A methionine on a helix of the pheromone binding protein from Rhyparobia maderae marks the target site, alongside phenylalanines and polar residues from neighbouring helices and loops. The binder is a nanobody, numbered sequentially rather than by an antibody scheme. Nothing here is measured: structures and outcomes alike are computational predictions.

Target sequence: MRSLQLTCLLAVATATLADSTQSYKDAMGPLVRECMGSVSATEDDFKTVLNRNPLESRTAQCLLACALDKVGLISPEGAIYTGDDLMPVMNRLYGFNDFKTVMKAKAVNDCANQVNGAYPDRCDLIKNFTDCVRNSY

Starting nanobody: QVQLVESGGGLVQAGGSLRLSCAASGSDISKLLMGWYRQAPGKQRELVAAINNDDSTAYADSVKGRFTLSRDNAKNTVYLQMNSLKPEDTAVYYCNVVFGNTYWGQGTQVTVSS

Folding the sequences together gives this model.
Amino acid sequence: MRSLQLTCLLAVATATLADSTQSYKDAMGPLVRECMGSVSATEDDFKTVLNRNPLESRTAQCLLACALDKVGLISPEGAIYTGDDLMPVMNRLYGFNDFKTVMKAKAVNDCANQVNGAYPDRCDLIKNFTDCVRNSY
Amino acid sequence: QVQLVESGGGLVQAGGSLRLSCAASGSDISKLLMGWYRQAPGKQRELVAAINNDDSTAYADSVKGRFTLSRDNAKNTVYLQMNSLKPEDTAVYYCNVVFGNTYWGQGTQVTVSS
């Protein structure tokens, strides 16, 4: 079982990296699909949001804002959750099973604190939030 | 507001070991994502290890296999066991919550001589 054991070790390492990325896509994919009609999004907008590419169009910004609200990241008051309130969503999206995921969770929390209250438009809020997170790592 | 007191630092030769402690008060750390950070002279503070509320741990590549983070919830304390210390581990070590705006303690100095 030497090749199976090597395959298991490679699969665990690959699965850890793929699980974080795949966990995000699994949680967000259906929610982004639910939001596409409400913002008249295209398949390119869907790919942009799901692959976490820069949100260059307002449609993509609003698509992600809708999906992030559905996943539970946005409070009833329109703020991005921080601190302990952030934990359940981060565990659903990424988990805390490697160091890169911990660093992303810290960046998400810090960026939410930075952008909350600065943008009355939710789509602008989410654009600036994601730009902040992307620049943090 | 959680208060955090770091201790256990000192001067040690390369290859040696130290055990750092972080005593918390004012909040129950068993429910928090806790981290150990370090700051070398002239560098920014960096996270090196974290422990989640389910006791799962994560380590920066530079310390993985040498450092072990643990928690004693009865004492509201986290520990960092540092083995096989290297001169590049020389820094002030801090503990803190990973999420939140808790102020930093004074830290504990670790100096590893050649």

At the start, the binder's Leu33 in CDR1 rests on target Met87 and Phe96, and its Phe99 in CDR3 lies among target Gly83, Leu86, Met87, Phe96, Ala105 and Asn109. The target has its own Phe99, met by binder Leu47, Ala58 and Ala60. All edits are to the binder.

## Trial 1: positions 52 and 53

The CDR2 pair p.Asn52Arg/p.Asn53Arg scores below the starting design. Arg52 keeps its contact with target Phe96 and adds hydrogen bonds to that residue's backbone and to Asn97, while position 53 still only grazes target Met87. Binder Leu33 loses Phe96, so the new polar contacts may come at the cost of hydrophobic packing.

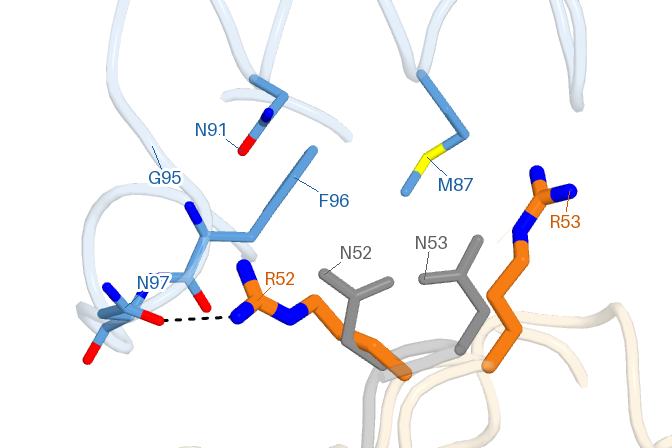
The p.Asn52Arg/p.Asn53Arg edits near target Met87, Phe96 and Asn97, with old side chains gray, new ones orange and target residues blue. Throughout, dashed lines are the polar contacts of just the one model drawn; only those that persist from model to model count as bonds in the text.

## Trial 2: positions 52 and 99

With p.Asn52Phe/p.Phe99Ser, the design scores far below the start. No reliable binding arrangement is predicted. Serine cannot fill the space of binder Phe99, and a ring at 52 may crowd target Phe96; either could be responsible.

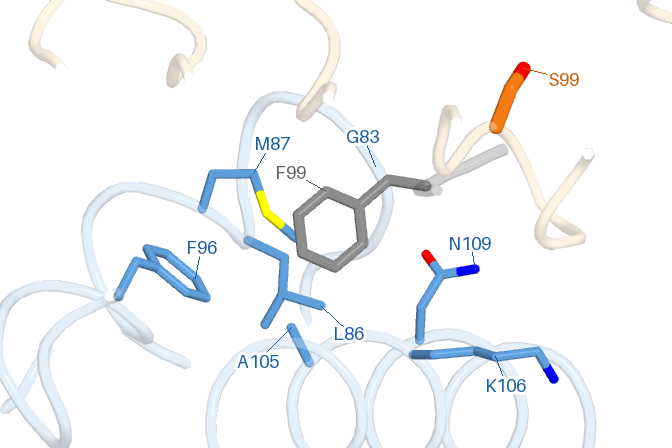
The p.Phe99Ser edit beside target Gly83, Met87, Phe96, Ala105 and Asn109.

## Trial 3: position 32

The CDR1 edit p.Leu32Tyr scores about level with the start, which remains the running best. Tyrosine lies against target Asp84, which leucine hardly reached, but covering a carboxylate without hydrogen bonding to it apparently adds little.

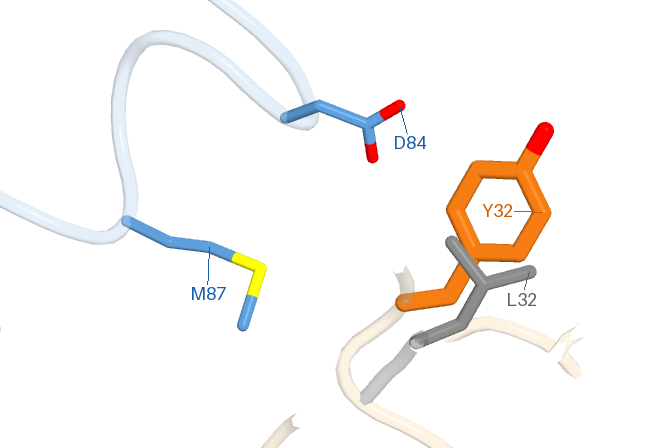
The p.Leu32Tyr edit beside target Asp84 and Met87.

## Trial 4: positions 32 and 100

The pair p.Leu32His/p.Gly100Asn scores above the start and becomes the running best. His32 both touches and hydrogen bonds to target Asp84, a natural partner for an imidazole. Asn100 in CDR3 has no stable contact, but its neighbours shift: binder Phe99 gives up Met87 and gains a backbone hydrogen bond to target Asn109, and binder Asn101 bonds to target Lys106 and Asp110. Neither edit can be credited alone.

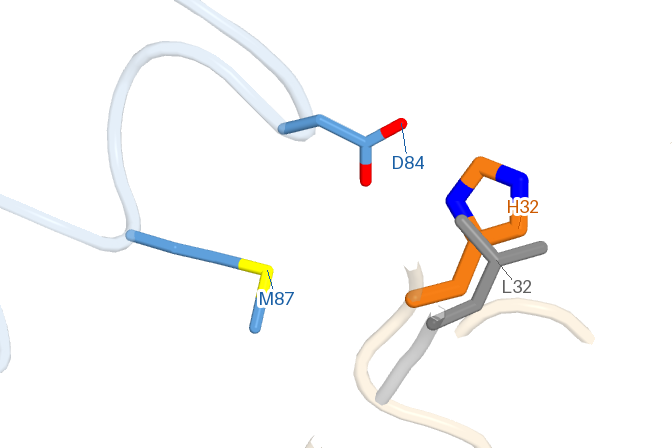
The p.Leu32His edit beside target Asp84 and Met87.

## Trial 5: position 52

On its own, p.Asn52Ser scores above the running best and is carried forward. Serine still touches target Phe96, and binder Leu33 and Phe99 both regain target Met87, although His32 keeps only its hydrogen bond to Asp84. The smaller side chain may let the hydrophobic surfaces settle together.

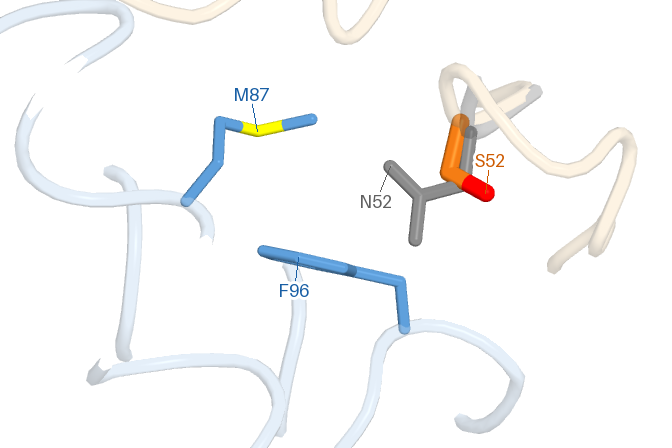
The p.Asn52Ser edit near target Met87 and Phe96.

## Trial 6: positions 31 and 58

Combining p.Lys31Tyr/p.Ala58Arg scores far below the running best. Position 31 in CDR1 stays marginal, while Arg58 in CDR2 adds target Val102 to alanine's contacts with Asn97, Asp98 and Phe99. Binder Phe99 picks up target Asp84, but it and Asn101 both lose target Lys106, and binder Asn53 leaves Met87. The long arginine may be displacing the nanobody.

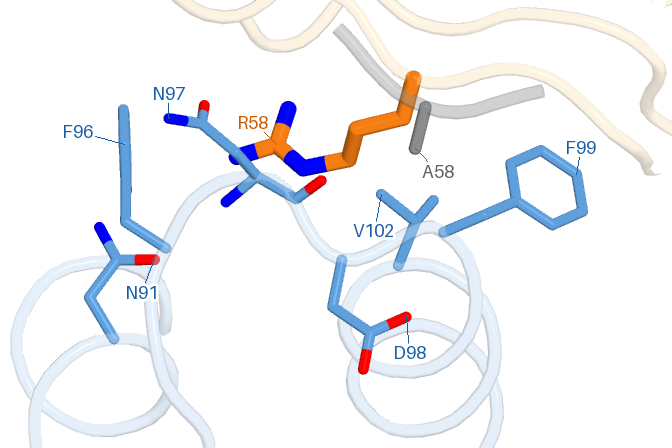
The p.Ala58Arg edit beside target Asn97, Asp98, Phe99 and Val102.

## Trial 7: position 99

The edit p.Phe99Tyr scores below the running best. The ring retains target Gly83, Met87, Ala105 and the backbone hydrogen bond to Asn109, but loses Lys106. Its hydroxyl finds no partner, suggesting a poor fit for a polar tip.

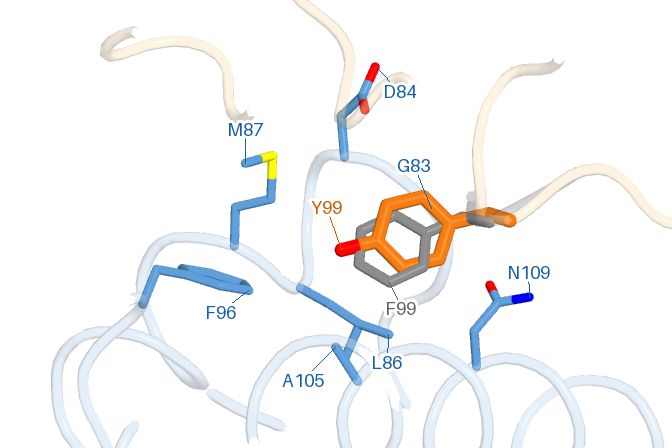
The p.Phe99Tyr edit among target Gly83, Met87, Ala105 and Asn109.

## Trial 8: positions 32 and 99

A design carrying p.His32Tyr/p.Phe99Leu scores far below the running best. Tyr32 touches target Asp84 without histidine's hydrogen bond. Leu99 keeps the backbone bond to target Asn109 but packs only against Gly83, probably lacking the ring's reach. Binder Val98 also loses target Lys106, and Asn101 loses both Lys106 and Asp110.

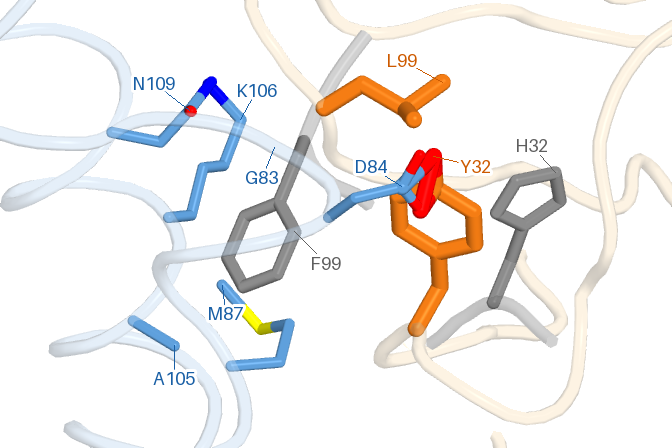
The p.His32Tyr/p.Phe99Leu edits near target Gly83, Asp84, Met87 and Asn109.

## Trial 9: positions 59 and 99

Next, p.Tyr59Ile/p.Phe99Met scores far below the running best. Its placement on the target is uncertain. Binder Tyr59 in CDR2 only brushed target Phe99, so trading the well-surrounded CDR3 ring for a flexible chain is the likelier cause.

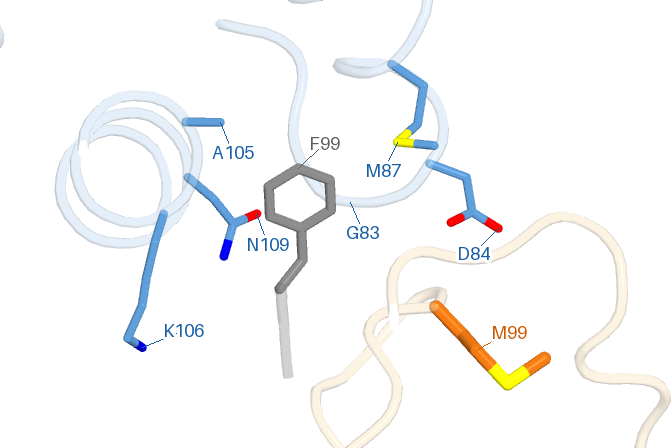
The p.Phe99Met edit laid onto the earlier design's pose, near target Met87, Ala105 and Asn109.

## Trial 10: positions 31 and 99

The edits p.Lys31Thr/p.Phe99Ser score far below the running best. No dependable complex emerges. Binder Lys31 scarcely met target Asp84 and Met87, which points, as an inference, to the lost ring at 99.

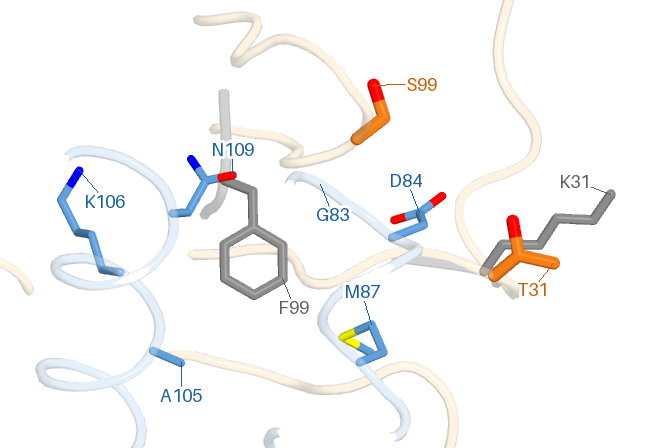
The p.Lys31Thr/p.Phe99Ser edits laid onto the earlier design's pose, near target Asp84, Met87 and Ala105.

## Trial 11: position 59

Alone, p.Tyr59Asn scores on a par with the running best and is not kept. Both side chains only skim target Phe99, so this position seems to contribute little.

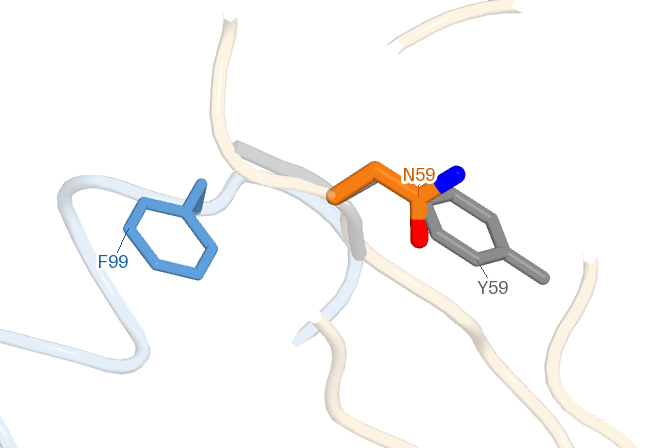
The p.Tyr59Asn edit near target Phe99.

## Trial 12: positions 52 and 58

Together, p.Ser52Leu/p.Ala58Trp score far below the running best. The variant has no convincing docked position. Both small residues sat against the target's loop, Ser52 at Phe96 and Ala58 at Asn97, Asp98 and Phe99, where there may be little room for bulk.

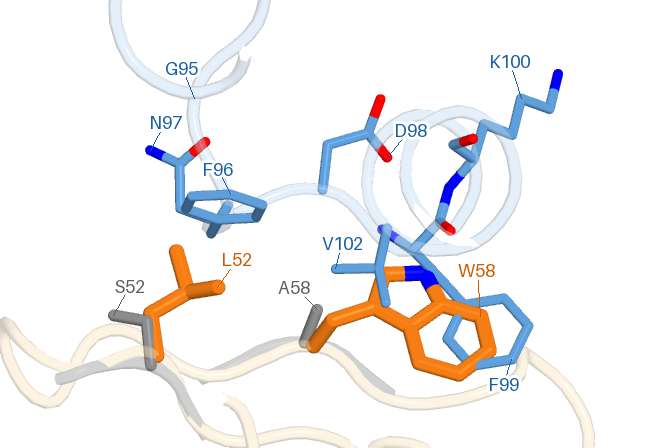
The p.Ser52Leu/p.Ala58Trp edits laid onto the earlier design's pose, beside target Phe96, Asn97, Asp98 and Phe99.

## Trial 13: positions 58 and 99

For p.Ala58Met/p.Phe99Ile, the design scores far below the running best. Its contacts cannot be read with confidence. Methionine may crowd the target's loop, and branched isoleucine may fail to replace a flat ring against target Met87 and Ala105.

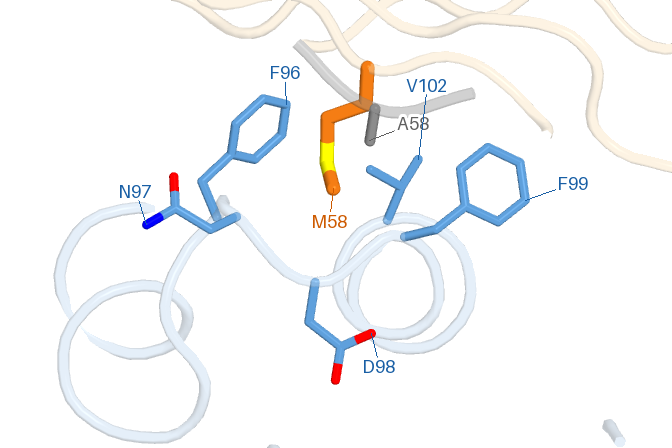
The p.Ala58Met edit beside target Asn97, Asp98, Phe99 and Val102.

## Trial 14: positions 33 and 101

The pair p.Leu33Tyr/p.Asn101Pro scores above the running best and takes its place. Tyr33 keeps target Met87, trades Phe96 for Asp84, and adds a backbone hydrogen bond to Asp84. Pro101 in CDR3 gives up the bonds to target Lys106 and Asp110, but framework Tyr37 now bonds to Lys106, Asn100 bonds to target Asn109, and binder Phe99 reaches Asp84. In CDR2, Ala50, Ser52 and Asn53 lose target Val102, Phe96 and Met87 respectively. The nanobody seems to lean towards the helices, through either edit or both.

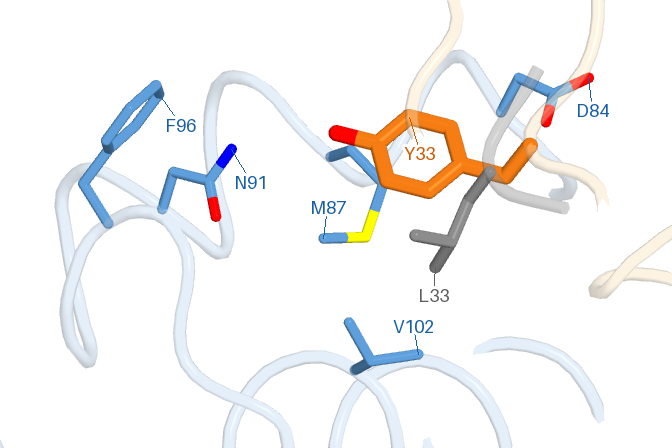
The p.Leu33Tyr edit near target Asp84, Met87 and Phe96.

## Trial 15: positions 59 and 99

Introducing p.Tyr59Phe/p.Phe99Met scores far below the running best. No trustworthy interface is predicted. The edit at peripheral position 59 is mild, so losing the ring that spanned target Gly83, Asp84, Met87, Ala105, Lys106 and Asn109 probably matters more.

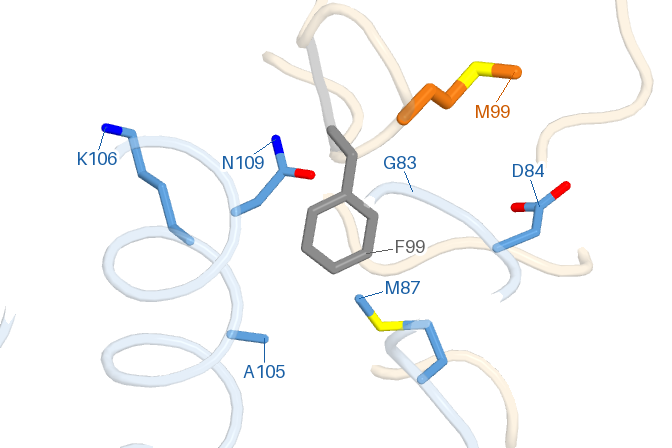
The p.Phe99Met edit among target Gly83, Asp84, Met87, Ala105, Lys106 and Asn109.

## What the target wants

The best design comes from trial 14 and carries p.Leu32His/p.Leu33Tyr/p.Asn52Ser/p.Gly100Asn/p.Asn101Pro. It scores far above the start, with a confidently predicted interface.

Final nanobody: QVQLVESGGGLVQAGGSLRLSCAASGSDISKHYMGWYRQAPGKQRELVAAISNDDSTAYADSVKGRFTLSRDNAKNTVYLQMNSLKPEDTAVYYCNVVFNPTYWGQGTQVTVSS

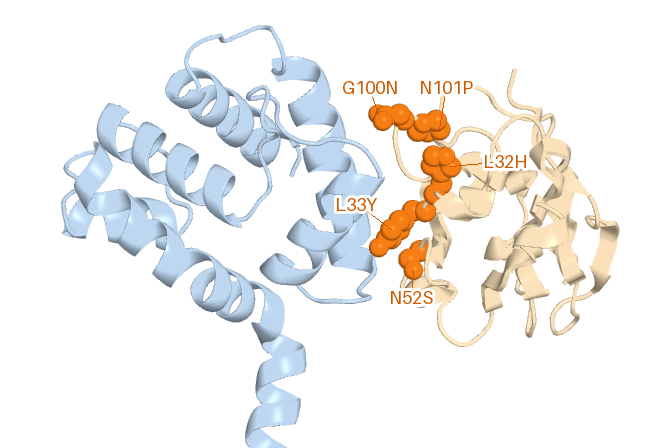
The final complex, with the target pale blue, the binder pale orange and side chains that differ from the start as orange spheres.

The predictions favor phenylalanine at binder position 99, between target Met87 and Ala105. Every replacement scores lower, though only tyrosine is tested alone. Around it they favor hydrogen bonding partners: binder His32 and the Tyr33 backbone for target Asp84, Tyr37 and the Val98 backbone for target Lys106, and Asn100 for target Asn109 and Asn113. The Tyr33 ring covers target Met87, while binder Leu47, Ala58 and Ala60 give target Phe99 a nonpolar surface.

The predictions also favor small residues at binder positions 52 and 58, although larger ones appear only in paired edits. Avoid bulk against the target's Phe96 loop, avoid replacing the CDR3 ring, and do not assume that an added contact improves predicted binding.